The binder covers a largely hydrophobic patch on the helices of a DNA-binding protein from Bacillota, along with neighboring strands that carry exposed arginines. All structures here are modeled and all binding effects predicted, not measured.

Target sequence: MDIGKAVRTQRIMKNLSVRDLASITGLSPGAISKIENGKTIPNVLTMKNIATAMDVSVSYFFIDSEEEHIQVFRKKDRRALIRNIGEEGVVHEEMLTRGKDLRMQPDIITFSPGSNSGPPLNHKGEEFIYVLSGKLKCILEDIGDYELEEGDSIYYPSSMLHRWENVLQDEETRMIVVASPASF

Starting minibinder, the first parent sequence: MKKYITVEELTAAMKRKIRELEEQGEPPSEESIRELYEETAEELQGALTFREFFNVFMVLYQQ

Modelled complex:
Amino acid sequence: MDIGKAVRTQRIMKNLSVRDLASITGLSPGAISKIENGKTIPNVLTMKNIATAMDVSVSYFFIDSEEEHIQVFRKKDRRALIRNIGEEGVVHEEMLTRGKDLRMQPDIITFSPGSNSGPPLNHKGEEFIYVLSGKLKCILEDIGDYELEEGDSIYYPSSMLHRWENVLQDEETRMIVVASPASF
Amino acid sequence: MKKYITVEELTAAMKRKIRELEEQGEPPSEESIRELYEETAEELQGALTFREFFNVFMVLYQQ
Repeated sequence: MDIGKAVRTQRIMKNLSVRDLASITGLSPGAISKIENGKTIPNVLTMKNIATAMDVSVSYFFIDSEEEHIQVFRKKDRRALIRNIGEEGVVHEEMLTRGKDLRMQPDIITFSPGSNSGPPLNHKGEEFIYVLSGKLKCILEDIGDYELEEGDSIYYPSSMLHRWENVLQDEETRMIVVASPASF
Repeated sequence: MKKYITVEELTAAMKRKIRELEEQGEPPSEESIRELYEETAEELQGALTFREFFNVFMVLYQQ
């Protein structure tokens, strides 16, 4: 990614002048211009302040690949992430998209037998879950427990504290989770 | 305190970790990313939360 080009593109999309962005970030217009033209590489704090000023994730400016409008992800090309859930086991996530500014983040999550997602968490947005196989317990703290079998789905605002359990002690549970906005 | 890590320096550190994991045949784990965050904490000086750092790492990993 050309960091300068990304800053300029986002600024224009947000209808901000160079002076507007400078005012919001506390940088001089010349400093903004130098960053946009590739004359300087910002430090991480400066980059974070610029991202905050434009209401985008700082991660937007770290993407080094061309943006693709259409993504075909073959099963063999999936990237995986291991979620550390402490003593309660390991959760395997497979990412089905890549890149910046996607409104959705679909992942396949596999719970080994008897495992779970660890302590409850929450974040901005909403989540949709579809169970591919096995049996999942979705726990929405102070709301309820919802058991889901193959073909079942649940939707909830991600601001609710949530965690997941594979209730099967001898089989995996696999599901698709779609987060919106994209969140890891 | 040192000056803040640059975007370029942080990117390089994360890409080195990604390459290391790939050579070992291992996917990244949240724990390993947290360890890198803790190792980088002095240079970050609070510029990023762990969640923001994690998201940056994952973006680089997906490329």

## Round 1

Problem: Binder I5 and A47 both touch target V44, and A47 also meets target L45. Explain what I5K/A47Q does to binding.

Solution: It greatly impairs predicted binding, so the parent sequence stays. K5 keeps a backbone hydrogen bond to target V44, but neither new side chain packs there. That valine probably prefers nonpolar neighbors.

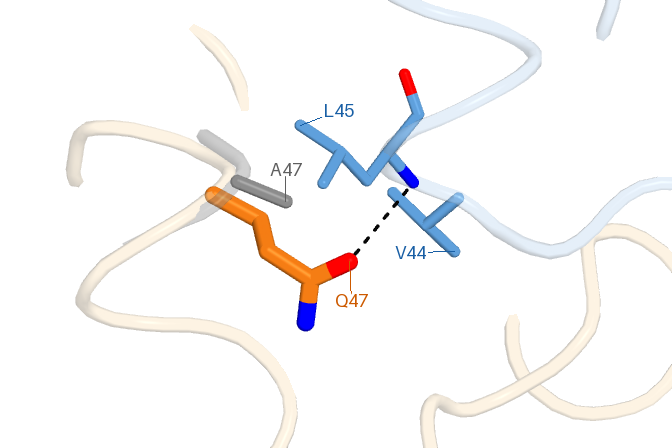
A47Q beside target V44 and L45, with the old side chain gray, the new one orange and target residues blue. Here and below, any dashes link polar atoms that lie close in one sampled model; the text follows the consensus of the predictions, so the two can differ.

## Round 2

Problem: Binder E30 forms a salt bridge with target R83, and binder A47 touches target V44 and L45. Good or bad for binding: E30K/A47L?

Solution: Bad, by prediction, and the pair is dropped. L47 keeps both contacts, while K30 loses the bridge, making charge reversal the likelier cause.

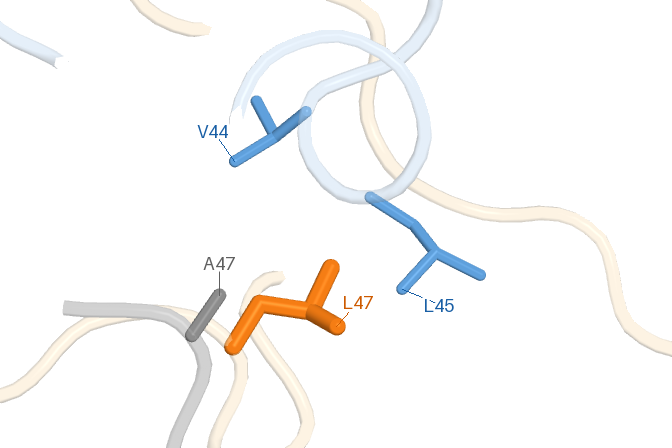
A47L beside target V44 and L45.

## Round 3

Problem: Binder E52 pairs with target K48, while binder N55 grazes target S59 and F184. Which direction does affinity move with E52Y/N55S?

Solution: Predicted affinity moves downward, and neither substitution is kept. Y52 reaches target V58 but gives up the salt bridge, which plausibly matters more. S55 remains marginal.

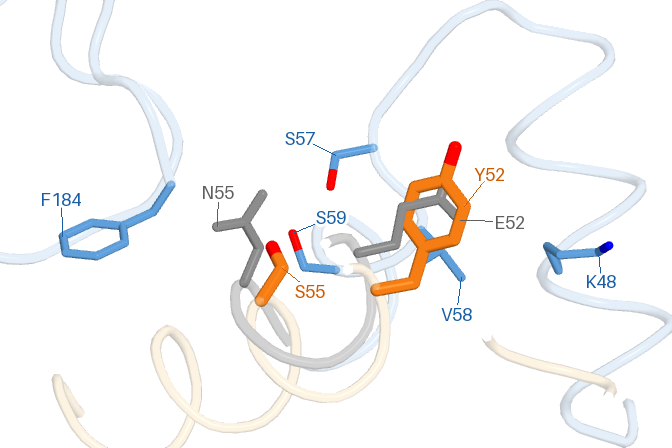
E52Y/N55S with target K48, S57, V58, S59 and F184.

## Round 4

Problem: Binder E8 rests on target I41, and binder E52 pairs with target K48. Would ordering E8R/E52D give a better binder?

Solution: Yes, a better predicted binder, which becomes the parent sequence. R8 still meets target I41. The shorter D52 keeps the salt bridge and adds target V58, a combination that may help, although neither substitution is tested alone.

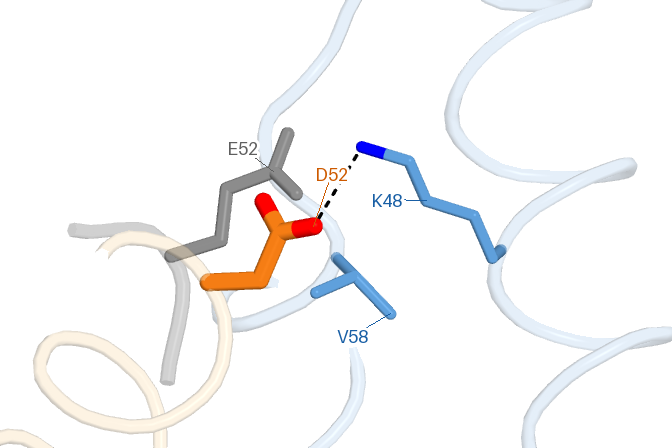
E52D beside target K48 and V58.

## Round 5

Problem: Binder I5 lies against target V44, and binder D52 against target K48 and V58. Is I5L/D52Y likely to strengthen binding?

Solution: No, it is predicted to weaken binding sharply and is discarded. L5 retains only its backbone hydrogen bond, and Y52 only the contact with target V58. Losing both packing and charge pairing probably explains the drop.

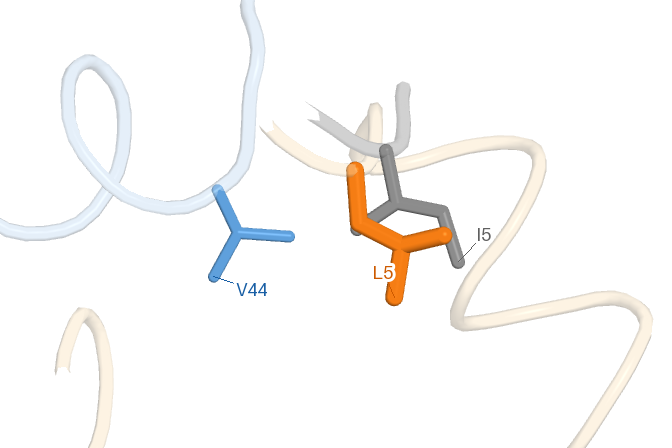
I5L beside target V44.

## Round 6

Problem: Binder V56, in the third helix, touches target S59 and F62. The binder's terminal Q63 skims target S65, R79 and R98. Explain what V56I/Q63D does to binding.

Solution: It enhances predicted binding, and both substitutions carry forward. The larger I56 also reaches target V58, while D63 contacts target I63 and hydrogen-bonds to target S65. Either gain could be responsible.

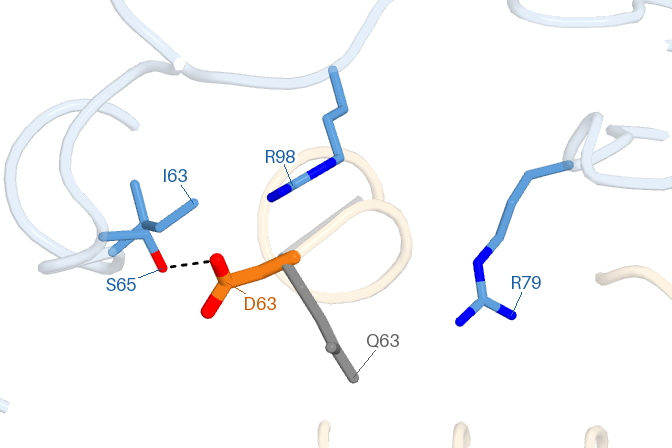
Q63D with target I63, S65, R79 and R98.

## Round 7

Problem: Binder R8 touches target I41, and binder D63 engages target I63 and S65. Good or bad for binding: R8S/D63L?

Solution: Bad in the model, so the parent sequence stands. The short S8 hardly reaches target I41, and L63 keeps its packing but lacks the hydrogen bond. Both losses may count.

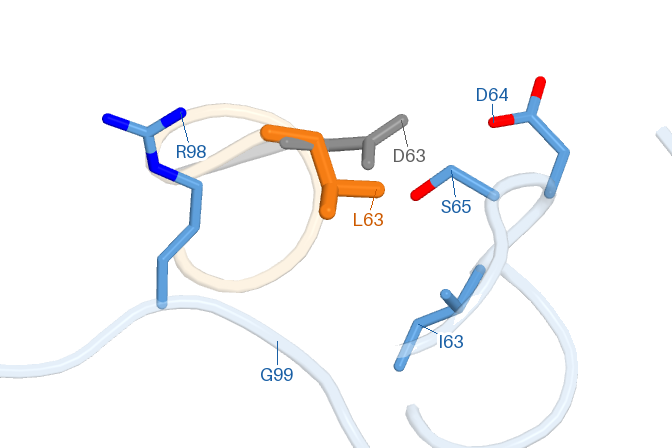
D63L with target I63, D64, S65, R98 and G99.

## Round 8

Problem: Binder E31 has no stable target contact. Binder Q62 touches target M95, R98 and F184 and hydrogen-bonds to the target backbone at T97. Which direction does affinity move with E31Q/Q62M?

Solution: Upward, as computed, giving a new parent sequence. M62 loses the hydrogen bond but nestles among target R79, M95 and R98, where methionine may suit the arginines' aliphatic stems. Q31 makes no lasting contact, though its contribution cannot be excluded.

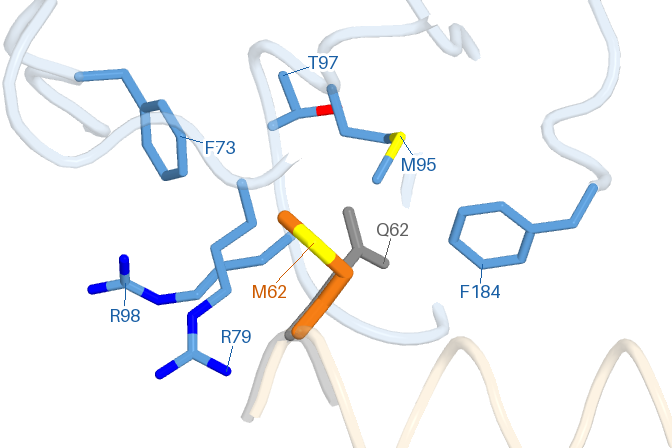
Q62M with target F73, R79, M95, T97, R98 and F184.

## Round 9

Problem: Binder I5 touches target V44, and binder T11 touches target M1. Would ordering I5M/T11I give a better binder?

Solution: No, a worse predicted binder, which is set aside. Both contacts survive, and I11 adds target F62. However, binder L48, V59 and D63 each lose a contact, suggesting that the changes disturb the fit elsewhere.

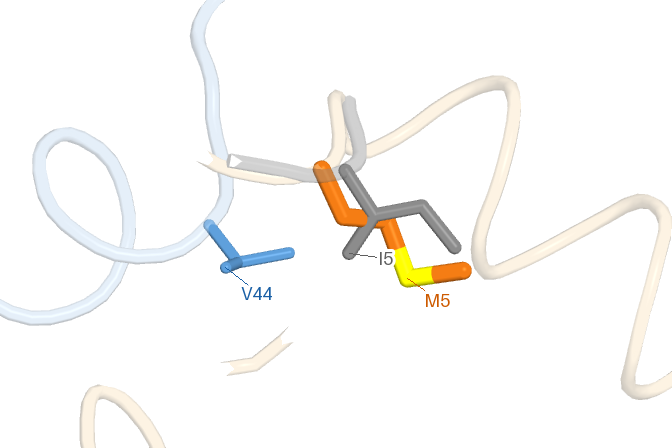
I5M beside target V44.

## Round 10

Problem: Binder I5 sits against target V44, while binder R51 brushes target S183. Is I5M/R51E likely to strengthen binding?

Solution: No, weaker binding is expected, and the parent sequence remains. Here M5 keeps only the backbone hydrogen bond, E51 finds no steady partner, and binder F54 leaves target F184. Reduced packing may be the cost.

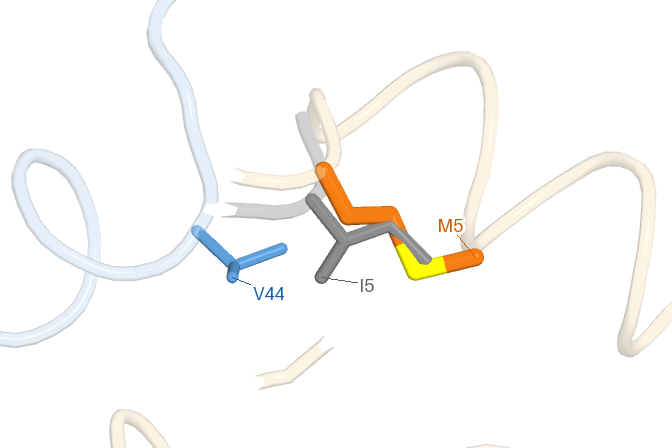
I5M next to target V44.

## Round 11

Problem: In the binder's first helix, T11 touches target M1 and K15 has no consistent partner. Explain what T11I/K15R does to binding.

Solution: It impairs modeled binding and is not retained. R15 grazes target M1. I11 again gains target F62, but binder L10 loses it, so isoleucine may rearrange the packing without improving it.

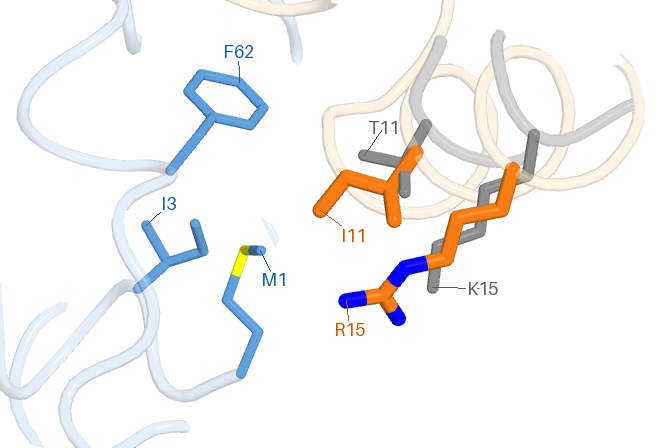
T11I/K15R with target M1, I3 and F62.

## Round 12

Problem: Binder E22 forms a salt bridge with target R79, and binder P28 shares a backbone hydrogen bond with target I82. Good or bad for binding: E22F/P28S?

Solution: Very bad, by prediction, and the pair is dropped. F22 touches the arginine without complementing its charge. S28 preserves the backbone bond, but removing proline may loosen the loop.

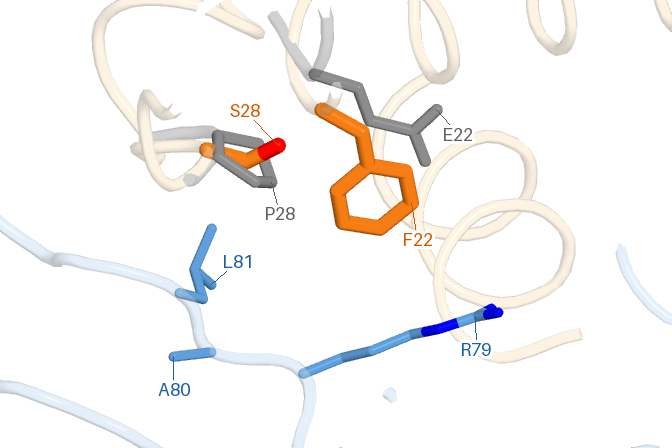
E22F/P28S with target R79, A80 and L81.

## Round 13

Problem: Binder V7 sits among target M1, I3, P42, M47 and F62. Binder F54 covers target L81, R83 and F184. Which direction does affinity move with V7S/F54R?

Solution: Computed affinity moves downward, so the parent sequence stays. S7 hydrogen-bonds to target P42 but packs only against target F62, while R54 brings positive charge near target R83. Both sites probably favor hydrophobic side chains.

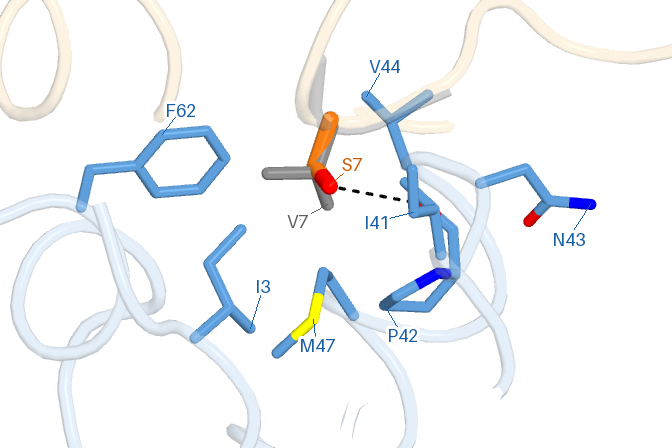
V7S with target I3, P42, V44, M47 and F62.

## Round 14

Problem: Binder I5 touches target V44, and binder M58 spans target L81, M95 and F184. Would ordering I5V/M58L give a better binder?

Solution: No, it is predicted to be worse and is passed over. V5 keeps its contacts, but L58 loses target M95. Branched leucine may lack methionine's reach.

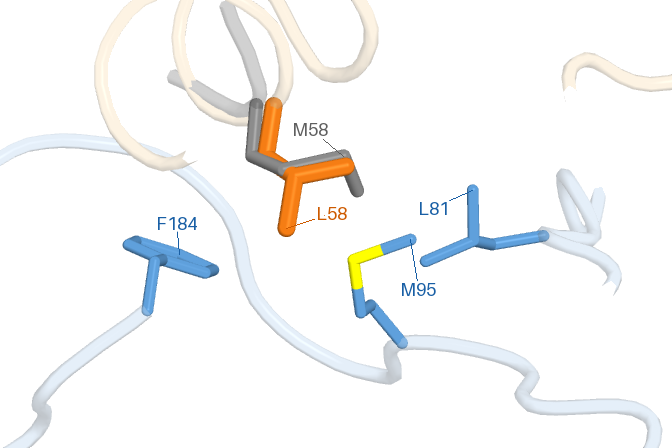
M58L with target L81, M95 and F184.

## Round 15

Problem: Binder E22 pairs with target R79, and binder S29 leans on target I82. Is E22D/S29T likely to strengthen binding?

Solution: No, the predicted effect is about neutral, and the parent sequence is retained. D22 keeps the salt bridge and T29 the packing, presumably because both preserve the original chemistry.

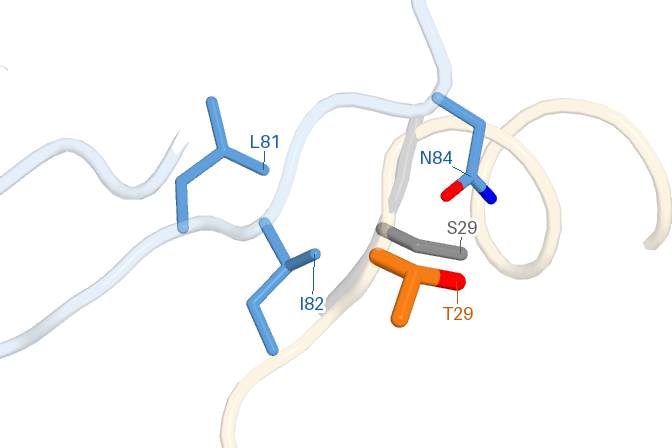
S29T with target L81, I82 and N84.

## Round 16

Problem: Binder V59 touches target S59 and I63, and binder D63 engages target I63 and S65. Explain what V59T/D63N does to binding.

Solution: It severely impairs predicted binding and is discarded. T59 brings a hydroxyl beside hydrophobic target F62 and I63, while N63 loses the hydrogen bond and most of its packing. Either could account for the decline.

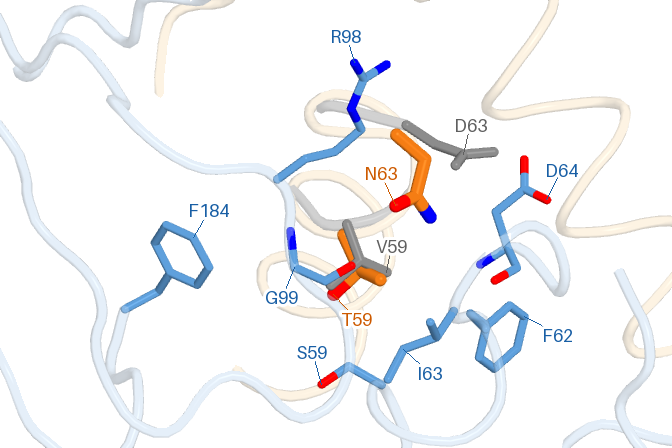
V59T/D63N with target S59, F62, I63, D64 and R98.

## The resulting design

The best design comes from round 8, carries E8R/E31Q/E52D/V56I/Q62M/Q63D, and is predicted to bind far better than the start.

Final sequence: MKKYITVRELTAAMKRKIRELEEQGEPPSEQSIRELYEETAEELQGALTFRDFFNIFMVLYMD

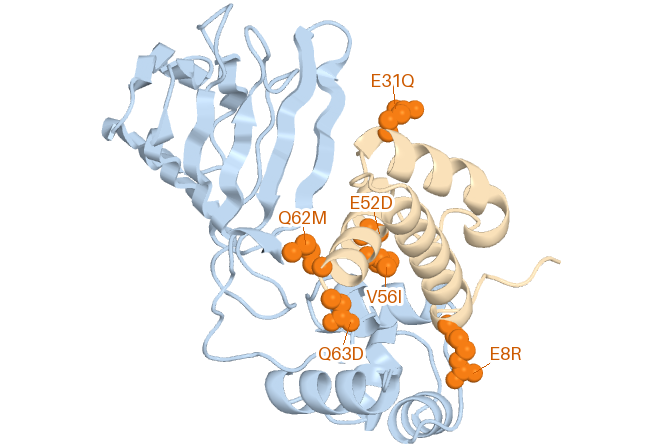
The final complex, with the target pale blue, the binder pale orange and substituted side chains as orange spheres.

## What this target favors

The predictions favor hydrophobic binder residues on two patches. I5, V7 and I56 cover the helical surface around target V44, V58 and F62, while binder F54, M58 and M62 cover the strands around target L81 and M95. They also favor acids at binder positions 22, 30 and 52, facing target R79, R83 and K48, respectively. At the edges, a long side chain at binder position 8 reaches target I41, and aspartate at binder position 63 hydrogen-bonds to target S65.

Because substitutions come in pairs, these individual preferences are inferences. The predictions argue against removing those acids, making the hydrophobic anchors polar, or assuming that similar nonpolar residues are interchangeable at binder positions 5 and 58.